Sequence variants of a minibinder against a ketopantoate reductase family protein

Target, a ketopantoate reductase family protein from Bacillota (possibly a single domain of it): MRILIYGAGVIGSLYAVLLKEAGYDTTIYARGHRLEALQNQGLLYKKNNIIKKVDIKVIDYLQDNDIYDFIFSLSL
Starting design, a minibinder of 70 residues: EREVVPVRVEIVDDGGRLVEASLYVTMRPGRVSPLREIRDDLKKKYADDELKRYAEQLTIKIDAALKALQ

Modelled complex:
Amino acid sequence: MRILIYGAGVIGSLYAVLLKEAGYDTTIYARGHRLEALQNQGLLYKKNNIIKKVDIKVIDYLQDNDIYDFIFSLSL
Amino acid sequence: EREVVPVRVEIVDDGGRLVEASLYVTMRPGRVSPLREIRDDLKKKYADDELKRYAEQLTIKIDAALKALQ
């Protein structure tokens, strides 16, 4: 089962962490500086005052043949 | 073929300030049971975790999407 988080803002990144750490195959869509940060540093979050890294799949373009069971899109 | 379930949830933060966030769930047909499993797994995973509060925000939005599908 494949999950895409469409957007790598604060909320989207948080939800990607939650799903990935729960054992789900999770991918995040990002562009620009956020894309570069994710590719170079991975997905970082803070827990118990320690910076942790999640190794997450990142895409900057959704191919027609790249099929997800769920796409979670976020808006504030 | 996909279904889009627009869900709008208002969340009160620690300062008492109302924060509005929307989640849109796009899924393949027949994915209601897997979506419910995701919600339940998140509840179990984070029950005693520092991130419990954020997992609850996500599970509330997933639950709203599940209810909209009924």
């Amino acid at each position: 089962m494949r999950i895409l988080i469409y957007g790598a803002g604060v909320i989207g990144s948080l939800y990607a962490v939650l799903l990935k750490e729960a054992g789900y195959d999770t991918t995040i869509y990002a562009r620009g500086h956020r894309l570069e940060a994710l590719q170079n540093q991975g997905l970082l979050y803070k827990k118990n005052n320690i910076i942790k890294k999640v190794d997450i799949k990142v895409i900057d373009y959704l191919q027609d043949n790249d099929i997800y069971d769920f796409i979670f899109s976020l808006s504030l | 073929e996909r279904e889009v379930v627009p869900v709008r949830v208002e969340i009160v933060d620690d300062g008492g300030r109302l924060v509005e966030a929307s989640l849109y769930v796009t899924m393949r047909p027949g994915r209601v049971s897997p979506l419910r499993e995701i919600r339940d797994d998140l509840k179990k995973k984070y029950a005693d975790d520092e991130l419990k509060r954020y997992a609850e925000q996500l599970t509330i939005k997933i639950d709203a999407a599940l209810k909209a599908l009924q």

The site on the target had two main parts. One was a strand, F70 to S75, whose F70, F72 and L74 offered greasy side chains. The other was a helix presenting L14, Y15, L18, L19 and A22. M1, Y24, K47, N48 and D69 lay around them. In the starting design, the binder's second strand (residues 21 to 27) ran alongside the target strand, with backbone hydrogen bonds from S22, Y24 and T26 to the target's S75, S73 and I71. The binder's L23, V25 and M27 met the greasy side chains of that strand, while its two helices covered the target helix and F70. Everything reported here, structures and outcomes alike, was computed with a structural model and never measured, so the effects are likely but unverified. Each variant was compared with the current lead, the best design up to that point.

1. Consider R31E + Y54H, a variant predicted to leave binding about where it was. R31, at the start of the binder's first helix, had formed a salt bridge with the target's D69 and lain against F70; E31 lost the bridge and nearly all contact with F70. In the second helix, H54 still rested on the target's L14, as Y54 had. An acid facing D69 should be unfavorable, so the level result suggests that the bridge had contributed little. The starting design remained the current lead.

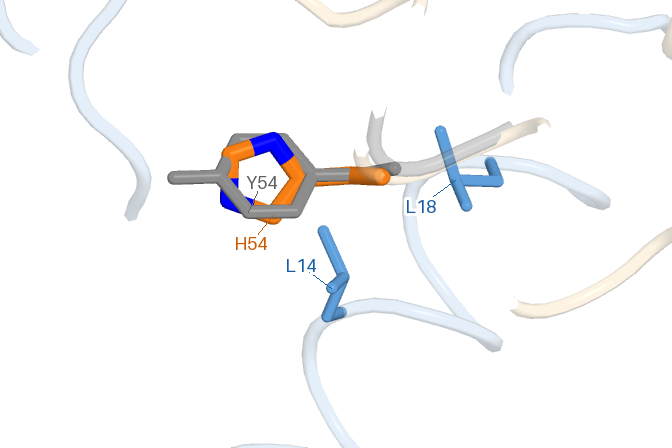
Close-up of Y54H, with the old side chain in gray, the new one in orange and the target's L14 and L18 in blue. Here and below, any dashes link polar atoms that lie close in one sampled model; only those that persist from model to model count as bonds in the text.

2. S22T + R31G on the binder: predicted binding up against the current lead. In the second strand, T22 kept the backbone hydrogen bond to the target's S75 but lost the side-chain contact with it. G31 gave up the salt bridge with D69 and most of the contact with F70. The listed contacts shrank, so they do not explain the gain, and the two mutations were not separated. Both were carried forward.

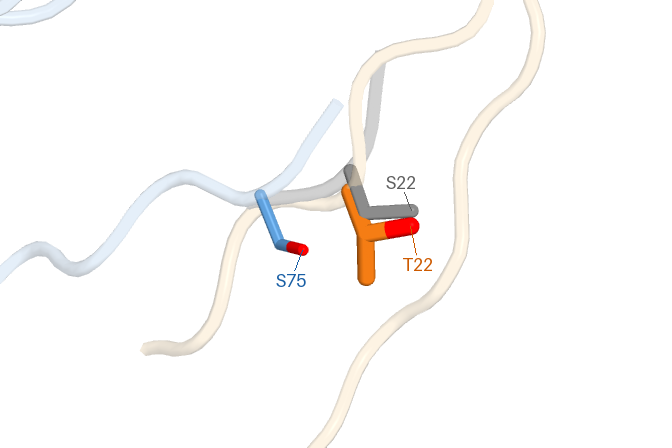
Close-up of S22T beside the target's S75.

3. With A21V + D41P installed, the binder was predicted to prove far inferior. V21, in the second strand, gained contact with the target's L74, but the strand's pairing shifted: T22 now bonded through its backbone to S73 instead of S75, and Y24 to I71 instead of S73. In the first helix, P41 lost the hydrogen bond that D41 had made to the target's Y24. Proline cannot supply a backbone N-H and often disturbs helices, which may have contributed, though the pair leaves the blame shared. Neither mutation was kept.

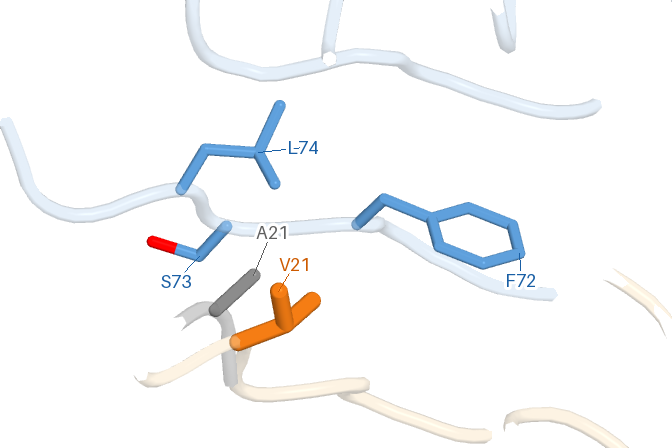
Close-up of A21V, with the old binder laid onto the new pose and the target's F72, S73 and L74 shown.

4. Once R2L + Y24T was in the sequence, predicted affinity was higher. R2, in a loop near the binder's start, had only grazed the target, and L2 made no steady contact. In the second strand, T24 kept the backbone hydrogen bond to the target's S73 while losing the tyrosine's side-chain contact with that residue. The bond does not depend on the tyrosine ring, which may be why the smaller residue was tolerated; the source of the gain itself is not visible in the contacts. Both mutations joined the current lead.

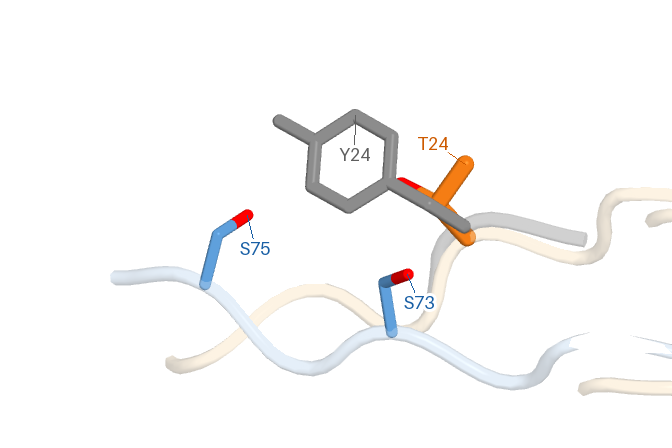
Close-up of Y24T beside the target's S73 and S75.

5. When L23V + R28E was put to the model, it came out far behind the current lead. V23, in the second strand, still reached the target's L74 but lost F72, which L23 had also covered. R28, in the loop after that strand, had made a salt bridge with D69 and lain against I67; E28 kept only a slight contact with D69. The likely reasons are a shorter greasy side chain at 23 and an acid brought near an acid at 28, in unknown proportion. The current lead stood.

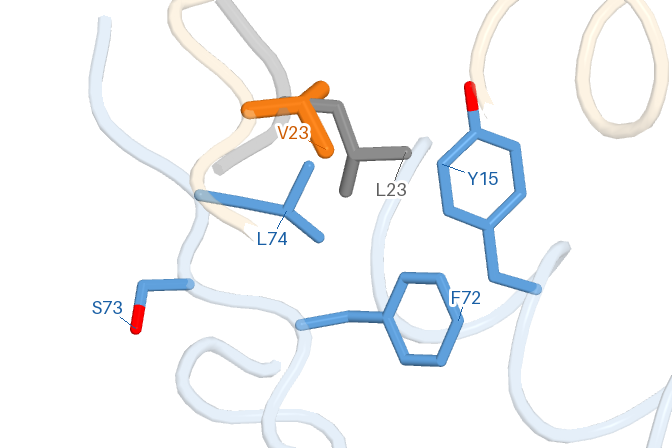
Close-up of L23V among the target's Y15, F72, S73 and L74.

6. Consider L51N + L58V, predicted to worsen binding. L51, in the loop between the binder's helices, had covered the target's L18 and Y45; N51 lost both and only brushed K46. In the second helix, V58 held on to Y15 and L18 and added L14, yet the nearby K61 lost its hydrogen bond to Y15. A polar asparagine is a poor replacement for leucine against greasy neighbors, a plausible part of the loss. Neither mutation was adopted.

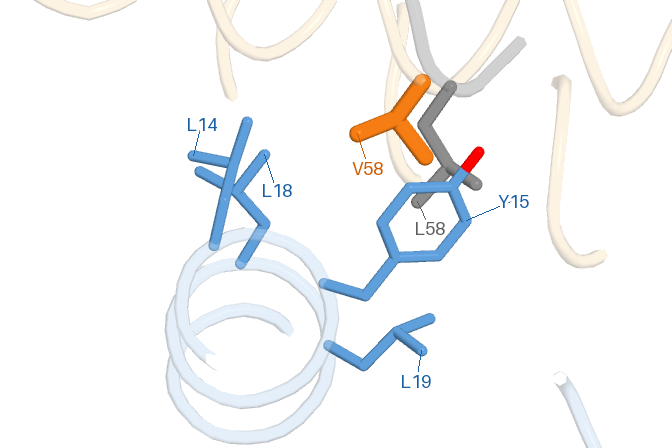
Close-up of L58V among the target's L14, Y15, L18 and L19.

7. I38Y + L58V on the binder: predicted binding far down against the current lead. I38, in the first helix, had sat against the target's M1, Y24 and F70; Y38 kept the latter two and exchanged M1 for I3. V58 again touched L14, Y15 and L18, and again the K61 hydrogen bond to Y15 disappeared. L23 also lost F72. The bulkier, more polar tyrosine may have fitted poorly among greasy residues, but L58V was present too. The current lead was unchanged.

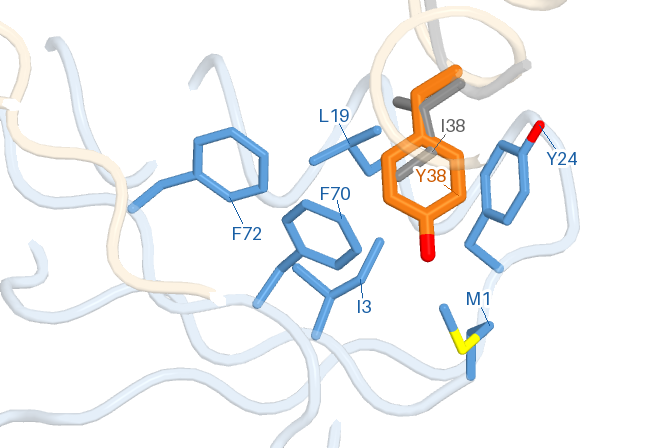
Close-up of I38Y among the target's M1, I3, L19, Y24, F70 and F72.

8. With T26W + E50K installed, the binder was predicted to prove inferior. W26, in the second strand, kept the backbone hydrogen bond to the target's I71 and laid its side chain on that residue as well. In the loop, E50 had contacted K47 and bonded to the backbone of N48; K50 lost K47 and bonded to N48 differently. Placing a lysine near the target's K47 brings like charges together, a possible cause, although the tryptophan cannot be cleared. Both mutations were dropped.

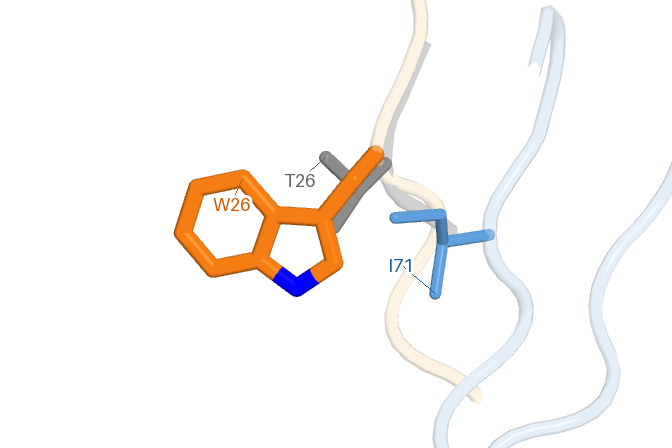
Close-up of T26W beside the target's I71.

9. Once T22E + L42V was in the sequence, predicted affinity was far lower. In the current lead, T22 of the second strand bonded through its backbone to the target's S75, and L42 of the first helix covered L18 and L19. With the pair in place, the model could not settle the binder on the site with any confidence, so no new contacts can be read. Shortening the greasy residue at 42 and adding a charge at 22 are both plausible causes. The current lead was retained.

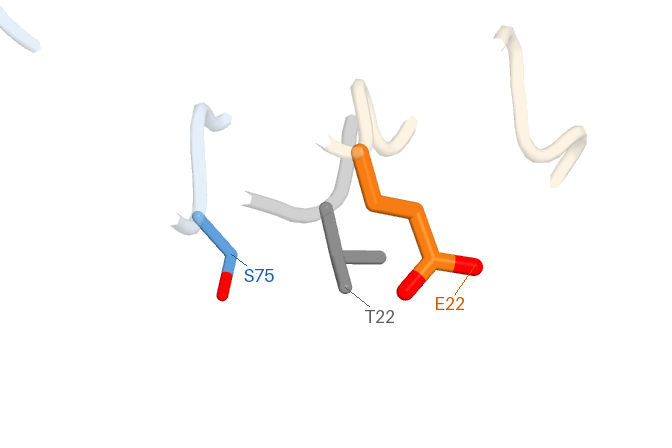
Close-up of T22E beside the target's S75.

10. When V9I + Y46D was put to the model, it came out far behind the current lead. V9, in the first strand, had no steady contact, and I9 merely skimmed the target's L74. Y46, in the first helix, had used its side chain both to bond to the backbone of L18 and to cover that residue; D46 did neither. K45 gained a salt bridge with E21, evidently too little to compensate. The loss of a large aromatic side chain at 46 is the likeliest reason. Neither mutation was kept.

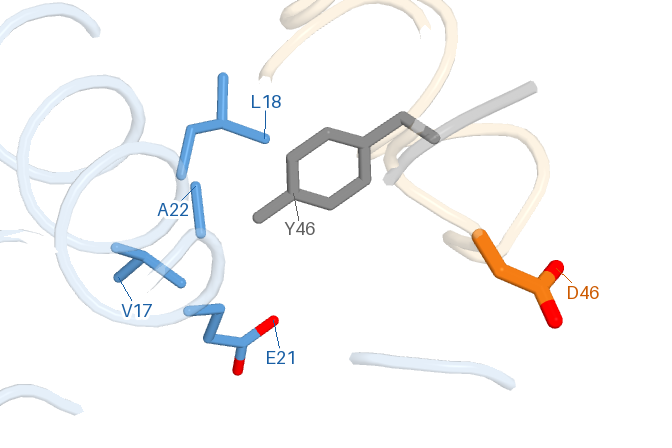
Close-up of Y46D among the target's V17, L18, E21 and A22.

11. Consider D49E + L58I, predicted to worsen binding. E49, in the loop, preserved the salt bridge that D49 had made with the target's K47. I58, in the second helix, stayed on Y15 and L18 and added L14, but K61 lost its hydrogen bond to Y15. That lost bond may account for part of the drop; the direct contacts at 49 and 58 do not. The current lead stood.

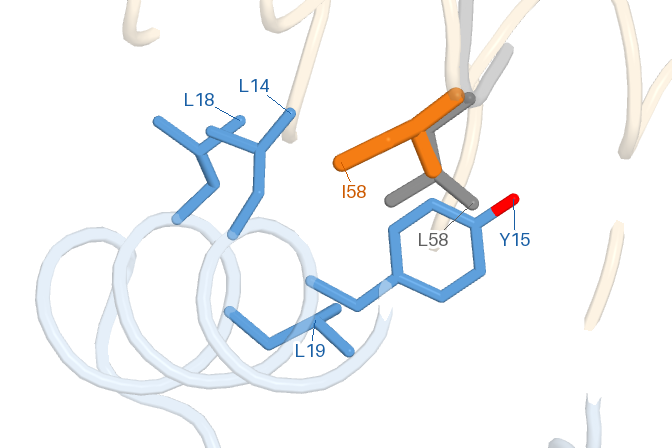
Close-up of L58I among the target's L14, Y15, L18 and L19.

12. M27S + Y54A on the binder: predicted binding down against the current lead. S27, at the end of the second strand, still touched the target's F70, and A54, in the second helix, still touched L14. R28 even gained a backbone hydrogen bond with D69. Both replacements are much smaller than the originals, so thinner greasy coverage is a reasonable inference, with no way to divide it between them. Neither was carried forward.

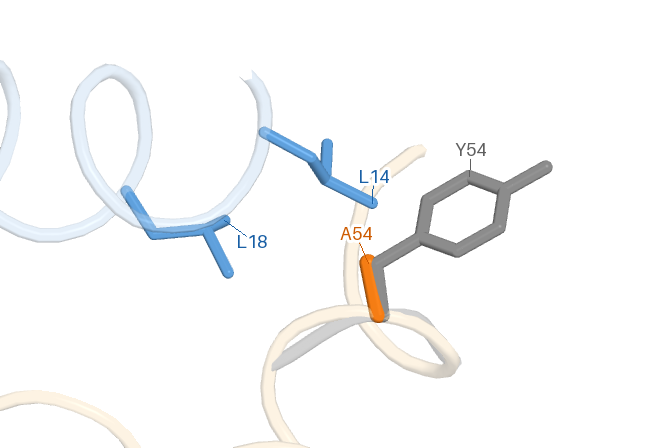
Close-up of Y54A beside the target's L14 and L18.

13. With Y54F + A55Y installed, the binder was predicted to prove far inferior. Both positions lie in the second helix. F54 kept the tyrosine's contact with the target's L14, and Y55 kept the alanine's contact with L18, so the contacts do not show what failed. One possibility is that the large tyrosine at 55 crowded a place that had held a small alanine. The current lead was unchanged.

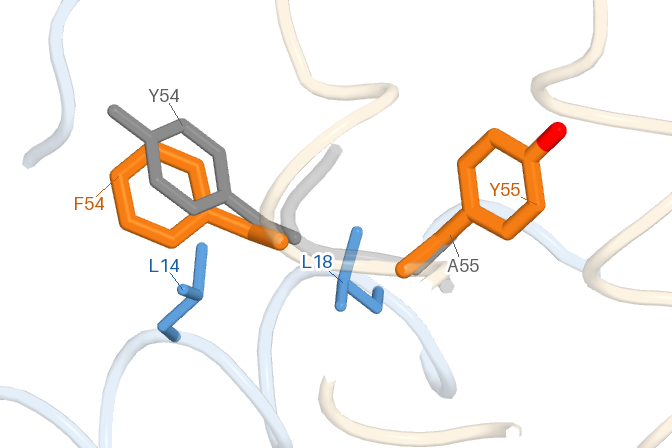
Close-up of Y54F and A55Y beside the target's L14 and L18.

14. Once L23M + Y54F was in the sequence, predicted affinity was about unchanged. M23, in the second strand, kept the leucine's contacts with the target's F72 and L74 and added Y15. F54 stayed on L14. Methionine is greasy and similar in size to leucine, which fits the level result. It also makes Y54F an unlikely main cause of the large loss seen alongside A55Y. The variant did not replace the current lead.

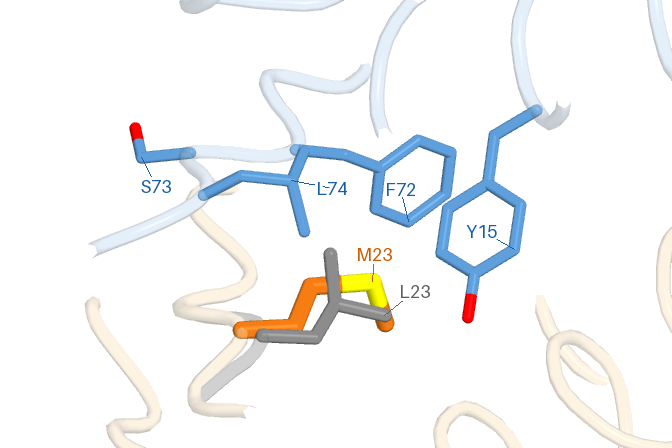
Close-up of L23M among the target's Y15, F72, S73 and L74.

15. When D41S + K61R was put to the model, it came out ahead of the current lead. S41, in the first helix, kept both the hydrogen bond and the contact that D41 had made with the target's Y24. R61, in the second helix, kept the lysine's hydrogen bond to Y15. A21 gained L74 and L76, while L23 lost L74 and L35 lost F72. Both replacements preserved the polar link, but nothing in the contacts singles out the source of the gain. Both were carried forward.

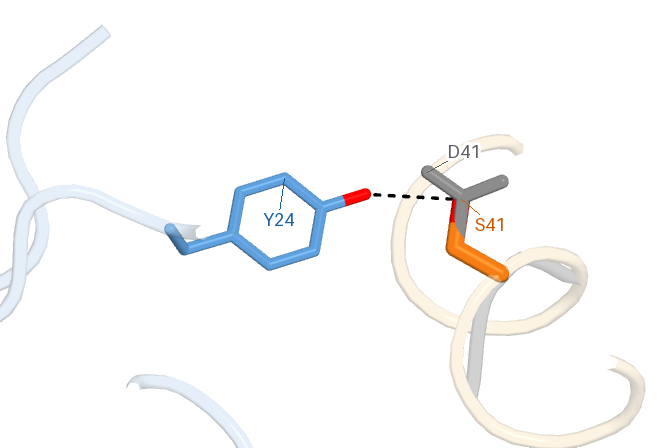
Close-up of D41S beside the target's Y24.

16. Consider V25A + L58I, predicted to worsen binding greatly. V25, in the second strand, had sat on the target's F72; A25 lost it and only grazed I71. I58 kept Y15 and L18, as L58 had. Nearby, I11 and A21 lost L76, and L42 lost L18. Alanine is probably too small to cover F72, though L58I may have added to the damage. The current lead stood.

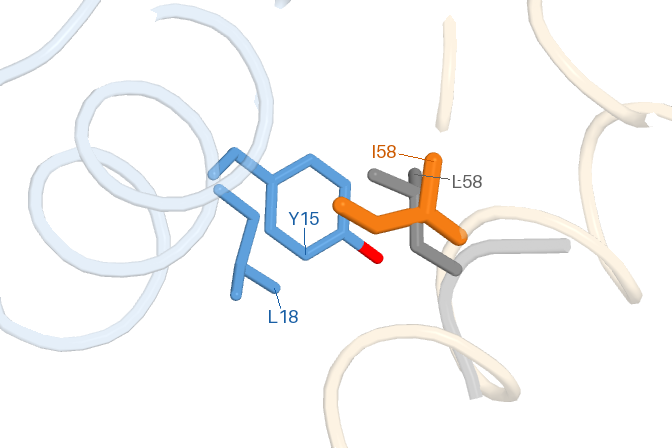
Close-up of L58I beside the target's Y15 and L18.

17. V25W + I38F on the binder: predicted binding far down against the current lead. W25 left the target's F72 for F70. F38, in the first helix, kept M1, Y24 and F70 and gained I3, L19 and F72. Meanwhile T22 moved its backbone hydrogen bond from S75 to S73. More contact did not mean a better prediction here; two bulky rings may have pushed the strand out of register. Neither mutation was adopted.

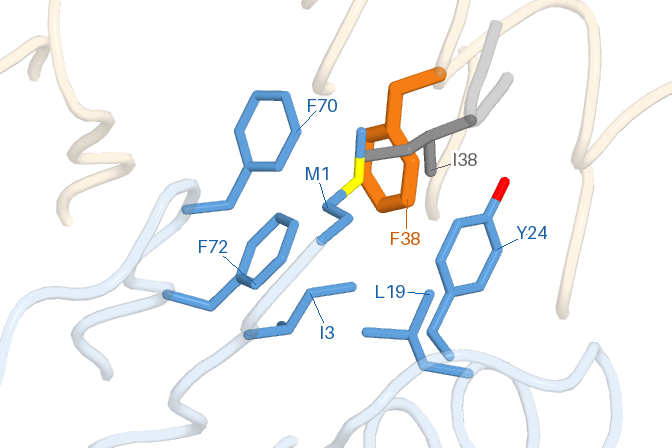
Close-up of I38F among the target's M1, I3, L19, Y24, F70 and F72.

18. With L35Y + A55V installed, the binder was predicted to prove far inferior. Y35, in the first helix, still lay on the target's F70, and V55, in the second, made firmer contact with L18 than A55 had. Yet the whole binder shifted on the site, and I11, A21 and L42 lost contacts with L76, L74 and L18 respectively. Added bulk at either position could have caused the shift. The current lead stayed in place.

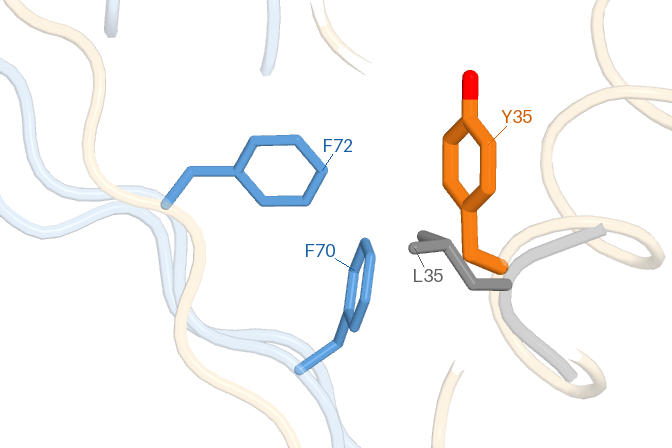
Close-up of L35Y beside the target's F70 and F72.

The best design overall was therefore the lead from variant 15, carrying R2L, S22T, Y24T, R31G, D41S and K61R. It was predicted to bind far better than the starting design.

Final design: ELEVVPVRVEIVDDGGRLVEATLTVTMRPGGVSPLREIRDSLKKKYADDELKRYAEQLTIRIDAALKALQ

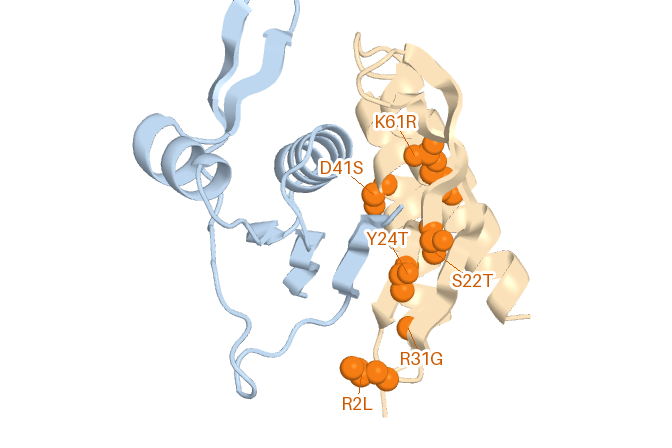
The whole final complex, with the target in pale blue, the binder in pale orange and the side chains that differ from the start as orange spheres.

Taken together, the predictions favor a binder strand that pairs with the target's I71, S73 and S75 through the backbone of residues 22, 24 and 26. Threonine served at all three. Glutamate at 22 and tryptophan at 26 appeared only in losing pairs. Between them, position 23 seems to want a long greasy side chain (leucine or methionine), and 25 a medium one: alanine and tryptophan both accompanied large losses. Methionine at 27 is the safer choice over F70.

On the helices, the predictions favor leucine at 35, 42 and 58, isoleucine at 38 and tyrosine at 46, facing the target's greasy patch. Valine or isoleucine at 58 lost every time, though always with a partner mutation. Position 54 accepted histidine or phenylalanine in level variants, while alanine there shared in a loss. Position 55 is best kept small, and leucine at 51 looks preferable to asparagine.

Among polar positions, serine at 41 and arginine at 61 kept hydrogen bonds to the target's Y24 and Y15, and acids at 49 and 50 suit the neighborhood of K47. A salt bridge from 31 to D69 appears dispensable. What to avoid is extra bulk that might shift the strand, proline at 41, and lysine at 50 or glutamate at 28, where like charges would meet. Most of these mutations were tried only in pairs, so such cautions remain inferences.